The target is a HEPN domain-containing protein from Flavobacteriales, and the sequence shown may be just one domain of it. The site is a helical surface that mixes charged, polar and hydrophobic side chains.

Target sequence: METEAIKYFVNAAQKLDQANKELFKPEEDIVTYLVCKNSQYAIENYLKGYLLRKGIEPNEHQTIDGLYEQCKIINKDFEKVDLSEFNCKSSLDLDSKYCNNVSKVNKCFDAADSLDTFLRQQKII

The starting design is a 65-residue helical minibinder: MSIEERIAIAEEILETLQEMLAELEKAEADDSISDDEKRYIERLMNLVFILIRAVRFVIRQLQAQ

The predicted pose of the binder on its target:
């Protein structure tokens, strides 16, 4: 479980970095879909890694909402990470219409970045 | 200034930026504003997101020391 948790955390951090690098491009060059996909992947993997570290096997088919609620039950401080406005929580394919606007993908990235910061502040990663 | 004091200052700045973002989101949702005002608010929000990312980067660098 510890080794698997570390793999989730490493994967999440790499995807967060990829999303961050995309956002540094000029606005007209940003592939907004990639920012959202990488941010969603980072959130899912951070939450799964946390659950594994706490001895809970994450369900492969759980939504971000389900993972987040499990994390809040274990550690109430997760309430400080606001994922309620992360509208890219559904299927990762082309169904997320919120990921075609730079302003909205900034919100997706901010949610993922805030989770990374929270986990580092808590000394979890 | 100690590393811990620098982190605390950066966290205070982050909190202020997050409050600014929340106020800008409220202003953007206001039905009475013009399209030009909405675009201006969106540009301000994008700037605040850039500043938040920069401040979080500083915190991470300080924590790595």
């Amino acid at each position: 479980m510890e080794t698997e948790a570390i793999k989730y955390f490493v994967n999440a951090a790499q995807k967060l970095d990829q999303a961050n690098k995309e956002l540094f491009k000029p606005e007209e060059d940003i592939v907004t879909y990639l920012v959202c996909k990488n941010s969603q992947y980072a959130i899912e993997n951070y939450l799964k890694g946390y659950l594994l570290r706490k001895g809970i096997e994450p369900n492969e088919h759980q939504t971000i909402d389900g993972l987040y609620e499990q994390c809040k039950i274990i550690n109430k401080d997760f309430e400080k990470v606001d994922l309620s406005e992360f509208n890219c929580k559904s299927s990762l394919d082309l169904d997320s219409k919120y990921c075609n606007n730079v302003s909205k993908v900034n919100k997706c990235f901010d949610a993922a970045d805030s989770l990374d910061t929270f986990l580092r502040q808590q000394k979890i990663i | 200034m100690s590393i811990e004091e620098r982190i605390a200052i950066a966290e205070e700045i982050l909190e202020t930026l997050q409050e600014m973002l929340a106020e800008l989101e409220k202003a953007e949702a206001d039905d009475s504003i013009s399209d030009d005002e909405k675009r201006y608010i969106e540009r301000l929000m994008n700037l605040v997101f850039i500043l938040i990312r920069a401040v979080r980067f500083v915190i991470r660098q300080l924590q790595a020391q």

The site includes target Leu23 and Phe24 and the stretch from Val102 to Gln121, which the binder meets mainly with its second helix. All structures and binding effects described here are computed predictions, not laboratory measurements. Mutations are always in the binder, and each mutant is made from and compared with the working design, the best one so far.

Q: What does Arg56→Lys do?

A: It is predicted to weaken binding. Arg56, in the second helix, forms salt bridges with target Asp110 and Asp113 and lies against Ser114 and Thr117. With lysine, the binder cannot be placed reliably. The charge is kept, so arginine's reach and broad guanidinium group probably matter. The starting design stays.

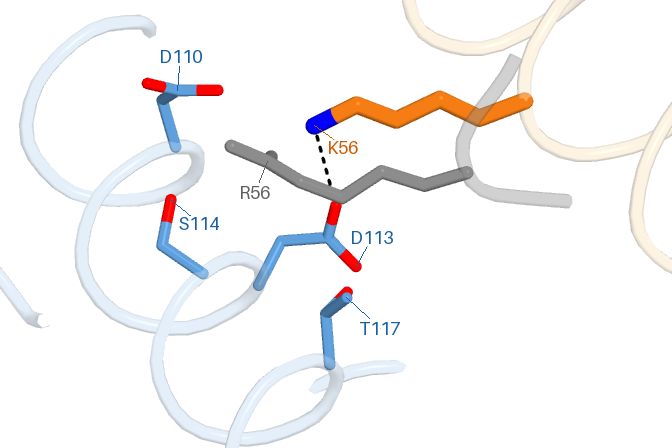
Arg56→Lys near target Asp110, Asp113, Ser114 and Thr117, with the old side chain gray, the new one orange and target residues blue. Here and below, any dashes link polar atoms that lie close in one sampled model; the text follows the consensus of the predictions, so the two can differ.

Q: How does Gln63→Leu fare?

A: The modelled interaction gets much stronger. Near the end of the second helix, glutamine only grazes target Arg120 and Gln121, whereas leucine rests against both. These polar residues have hydrocarbon stems, which plausibly give leucine a surface to cover. This mutant becomes the working design.

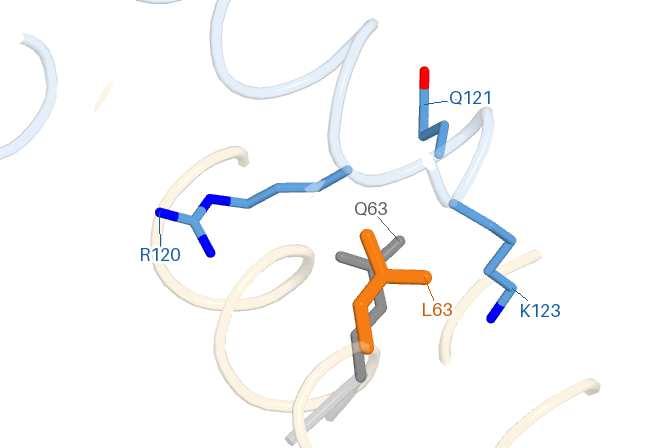
Gln63→Leu beside target Arg120, Gln121 and Lys123.

Q: What happens with Ile52→Asn?

A: Predicted binding weakens sharply. Isoleucine, in the second helix, hardly reaches target Asp110, and asparagine gains a hydrogen bond to it. However, binder Arg53 loses its contact with target Leu23. That loss may contribute, as may asparagine's poor fit to helices. A new hydrogen bond does not guarantee a better design.

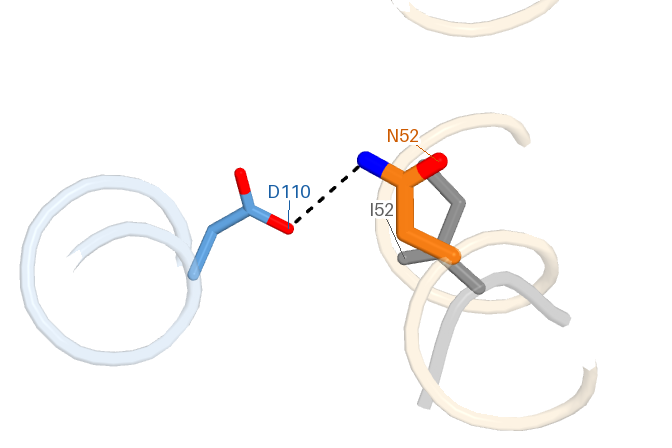
Ile52→Asn beside target Asp110.

Q: What about Phe49→His/Arg56→Tyr?

A: The pair is predicted to weaken binding greatly, and no dependable arrangement of the complex emerges. Phe49, in the second helix, lies across target Asn106, Lys107 and Asp110. Histidine offers a smaller, more polar ring there, while tyrosine removes the positive charge facing Asp110 and Asp113. This mutant cannot separate those effects.

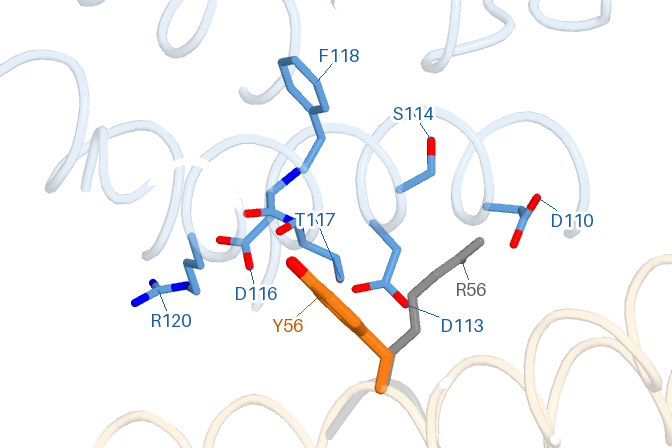
Arg56→Tyr, laid onto the working design's pose, with target Asp110, Asp113, Ser114 and Thr117 among the residues drawn.

Q: What comes of Glu11→Val/Arg60→Glu?

A: The modelled interaction gets much weaker, and the binder's placement is uncertain. Glu11, in the first helix, hydrogen-bonds to target Gln121, which a valine side chain cannot do. Arg60, in the second, pairs with target Asp113 and Asp116, which would be expected to repel glutamate. Either mutation could contribute.

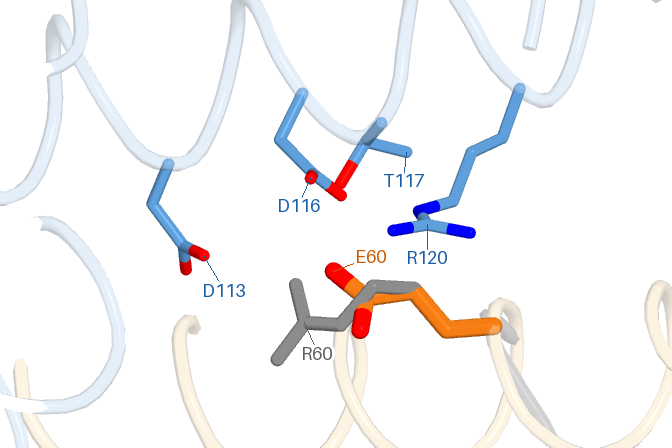
Arg60→Glu, laid onto the working design's pose, near target Asp113, Asp116, Thr117 and Arg120.

Q: How does Glu25→Arg/Leu63→Trp compare?

A: Binding is predicted to weaken. In the working design, Glu25 of the first helix forms a salt bridge with target Lys107. Arginine pairs with target Glu85 instead, and binder Glu28 takes over Lys107. Tryptophan still lies against target Arg120 and Gln121, but binder Arg60 loses contact with Arg120 and gains a hydrogen bond to the backbone of target Asp113. The bulky ring may disturb its neighbor, though neither mutation is isolated.

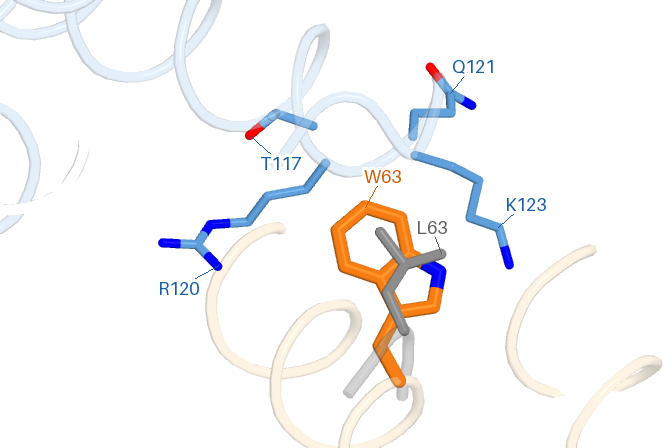
Leu63→Trp among target Thr117, Arg120, Gln121 and Lys123.

Q: What is the effect of Glu25→Asp/Arg56→His?

A: The modelled interaction becomes far weaker, with no trustworthy structure of the complex. Aspartate keeps the charge that faces target Lys107 but has less reach. Histidine is shorter than arginine and mostly uncharged, so it probably cannot replace the salt bridges to target Asp110 and Asp113. The share of each mutation is unknown.

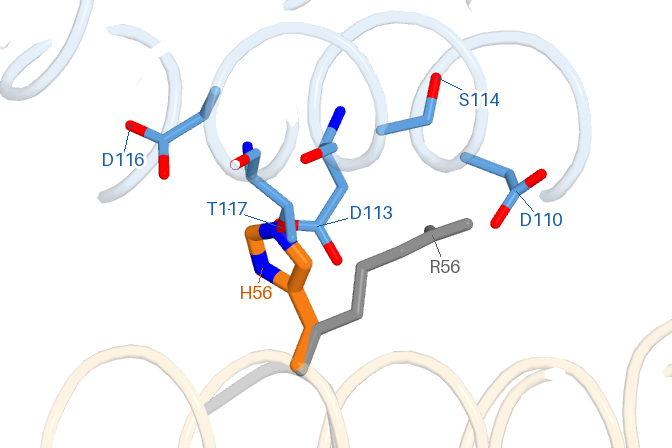
Arg56→His, laid onto the working design's pose, near target Asp110, Asp113, Ser114, Asp116 and Thr117.

Q: What does Arg60→His do?

A: Predicted binding stays about the same. Arg60 pairs with target Asp113 and Asp116, but also lies against Arg120, which shares its positive charge. Histidine gives up the salt bridges, keeps the contact with Arg120 and adds a hydrogen bond to it. That bond and reduced repulsion may offset the loss. The working design keeps arginine.

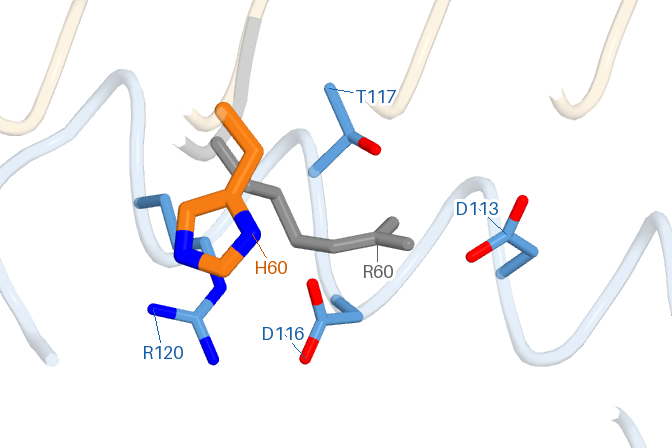
Arg60→His near target Asp113, Asp116, Thr117 and Arg120.

Q: How does Asn46→Ser fare?

A: The modelled interaction is essentially unchanged. Asn46, in the second helix, hydrogen-bonds to target Asn106, while the shorter serine only brushes it. The bond therefore seems to contribute little, perhaps because water can serve these groups equally well. Asparagine is retained.

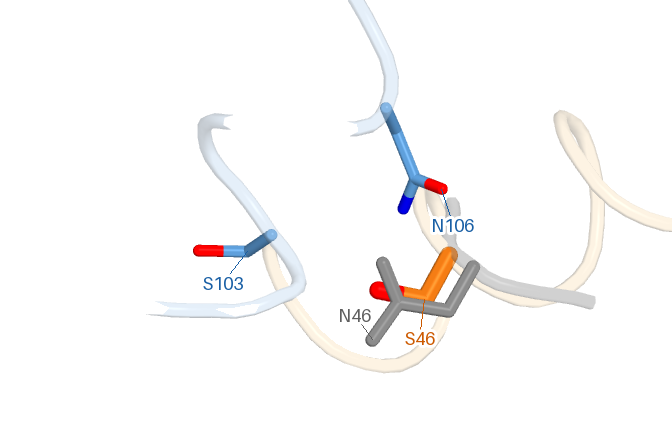
Asn46→Ser near target Ser103 and Asn106.

Q: What happens with Arg56→Gln?

A: It is predicted to weaken binding greatly, and the binder finds no reliable position. Glutamine can donate hydrogen bonds, but it is shorter and neutral. Polarity alone appears insufficient opposite target Asp110 and Asp113.

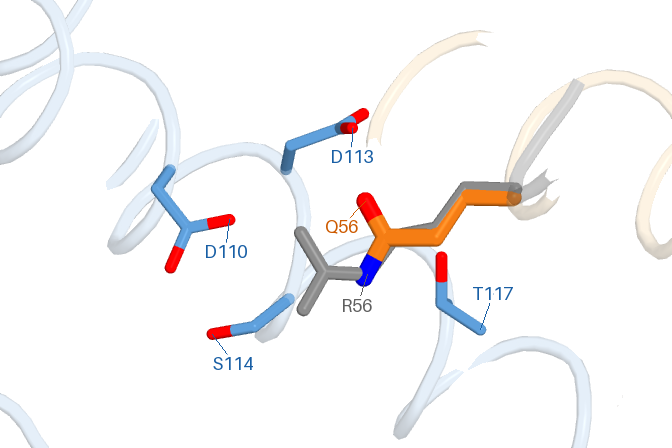
Arg56→Gln, laid onto the working design's pose, near target Asp110, Asp113, Ser114 and Thr117.

Q: And Arg56→Tyr on its own?

A: The modelled interaction gets much weaker, and the arrangement of the complex is uncertain. An aromatic ring cannot form salt bridges with the target's aspartates. This mutation is enough to produce a large loss, so the earlier pair says little about histidine at position 49.

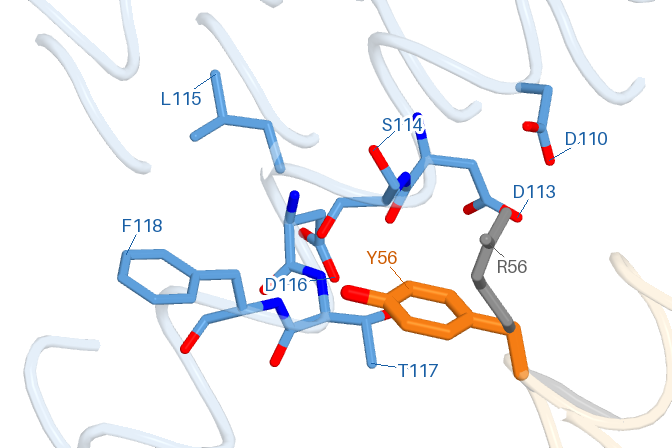
Arg56→Tyr, laid onto the working design's pose, alongside target Asp110 and Asp113 through Phe118.

Q: What does Arg56→Lys do now that Leu63 is present?

A: Predicted binding weakens greatly, again without a dependable placement. Leu63 does not make up for the substitution. Lysine concentrates its charge in one amino group, which is probably less able than guanidinium to span target Asp110 and Asp113.

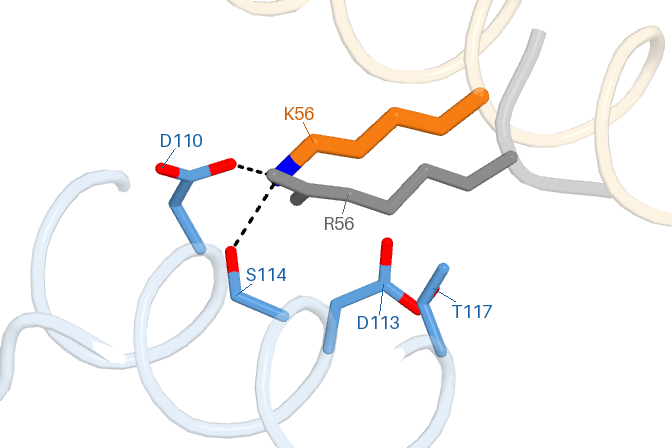
Arg56→Lys near target Asp110, Asp113, Ser114 and Thr117.

Q: What comes of Arg60→Leu?

A: The modelled interaction becomes far weaker. Leucine sits against target Thr117 and Arg120, but the salt bridges to Asp113 and Asp116 disappear. The binder shifts, and its Leu63 loses contact with Arg120. Since histidine is tolerated, this position seems to need a polar partner for the charged patch, though not necessarily a positive one.

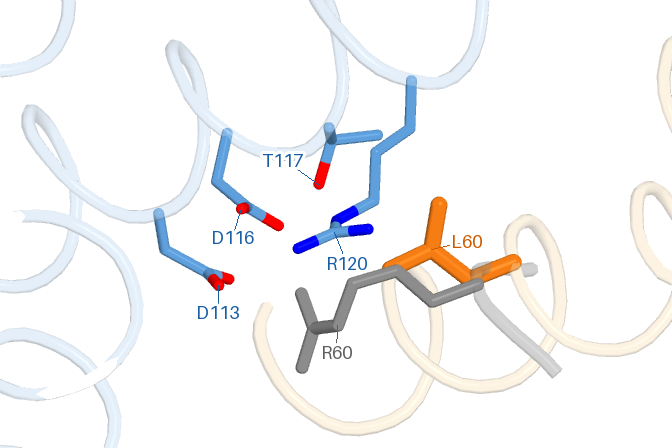
Arg60→Leu near target Asp113, Asp116, Thr117 and Arg120.

Q: How does Leu63→Met compare?

A: It is predicted to weaken binding. Methionine lies against target Arg120 and Gln121 just as leucine does, so the contacts do not explain the difference. Leucine's compact, less flexible shape may simply fit better, and it stays.

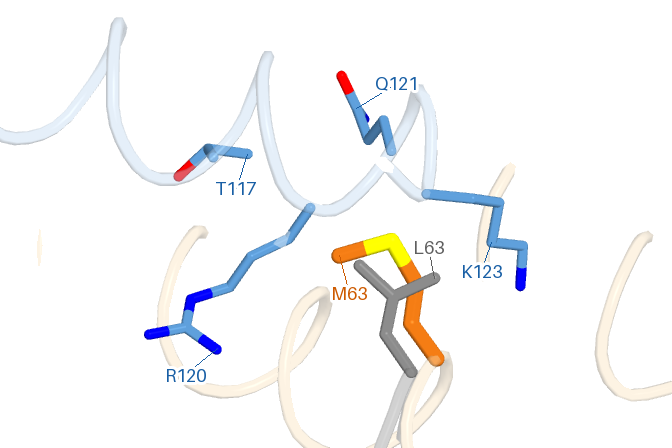
Leu63→Met among target Thr117, Arg120, Gln121 and Lys123.

Q: What is the effect of Ile50→Phe/Ile52→Lys?

A: The pair is predicted to strengthen binding. Both sit in the second helix. Ile50 has no lasting contact with the target, while phenylalanine lightly touches target Phe24. Lysine turns the marginal contact at position 52 into a salt bridge with target Asp110. A long, positive side chain plausibly suits that aspartate better than asparagine does, but neither mutation is tested alone. Both enter the working design.

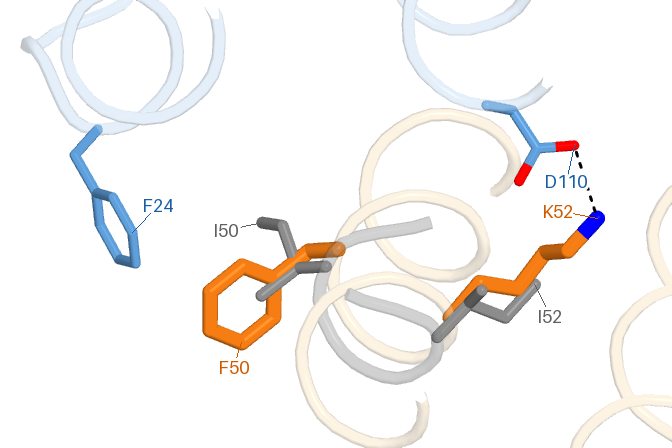
Ile50→Phe/Ile52→Lys near target Phe24 and Asp110.

Q: What about Gln18→Lys/Arg53→Gln?

A: The modelled interaction gets much weaker, and the binder cannot be positioned with confidence. Gln18, in the first helix, only skims target Asp110. Arg53, in the second, lies against target Leu23 and Phe109 and hydrogen-bonds to Asn106. Glutamine may be too short to do all this, although the added lysine could also be responsible.

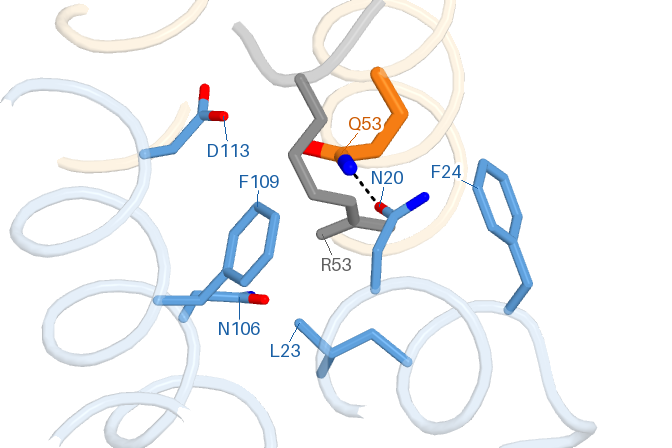
Arg53→Gln near target Asn20, Leu23, Phe24, Asn106, Phe109 and Asp113.

Q: How does Asn46→Gln/Arg56→Gln fare?

A: Predicted binding weakens sharply. Gln46 trades the hydrogen bond to target Asn106 for glancing contacts with Glu27, Ser103 and Asn106. Gln56 touches target Asp113 and hydrogen-bonds to Thr117, but the salt bridges are gone. Arg56→Gln alone causes a large loss in the previous working design, making it the likelier cause here.

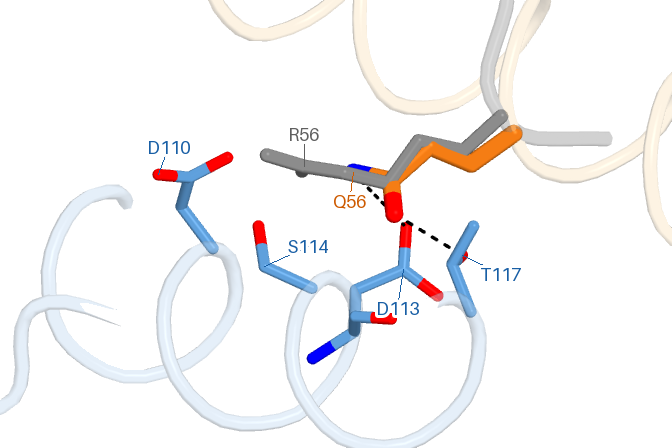
Arg56→Gln near target Asp110, Asp113, Ser114 and Thr117.

Q: What does Arg53→Ala do?

A: The modelled interaction gets weaker. Alanine makes only faint contact with target Phe109 and Asp113, losing Leu23 and the hydrogen bond to Asn106. Binder Ile59 newly rests against target Gln121, without making up the difference. Arginine probably suits this spot because its stem covers hydrophobic residues while its tip reaches a polar one. It is retained.

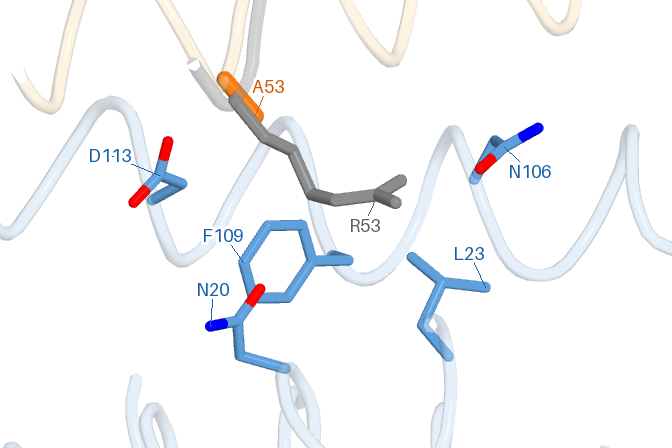
Arg53→Ala near target Asn20, Leu23, Asn106, Phe109 and Asp113.

The best design overall carries Ile50→Phe/Ile52→Lys/Gln63→Leu. Its interface is modelled with confidence, and it is predicted to bind much more strongly than the starting design.

Final sequence: MSIEERIAIAEEILETLQEMLAELEKAEADDSISDDEKRYIERLMNLVFFLKRAVRFVIRQLLAQ

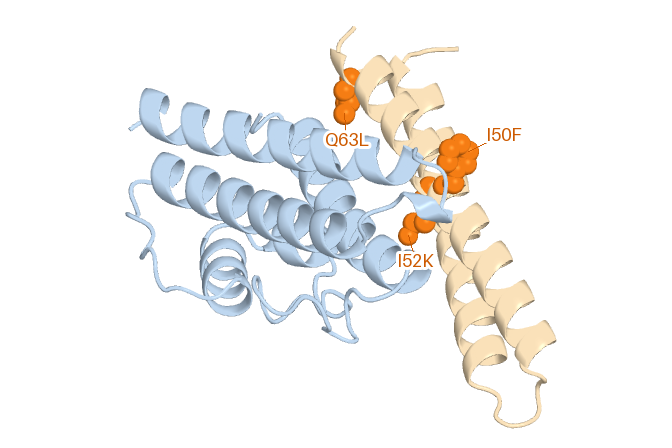
The final complex, with the target pale blue, the binder pale orange and the side chains that differ from the start as orange spheres.

The predictions favor a binder helix that presents positive charge to the target's aspartates, with nonpolar contact on either side. Position 56 most clearly wants arginine, facing target Asp110 and Asp113. Arg53 covers target Leu23 and Phe109 and reaches Asn106. Position 60 takes arginine or histidine near target Asp116 and Arg120, and position 63 prefers leucine against Arg120 and Gln121. Lys52, paired with target Asp110, and Phe50, near target Phe24, are favored together.

Binder Phe49, Glu11 and Glu25 also keep their contacts, though none is tested alone, while position 46 accepts asparagine or serine. The predictions argue against replacing Arg56, even with lysine, and against shortening Arg53. They also disfavor asparagine at 52, leucine at 60, and glutamine or methionine at 63.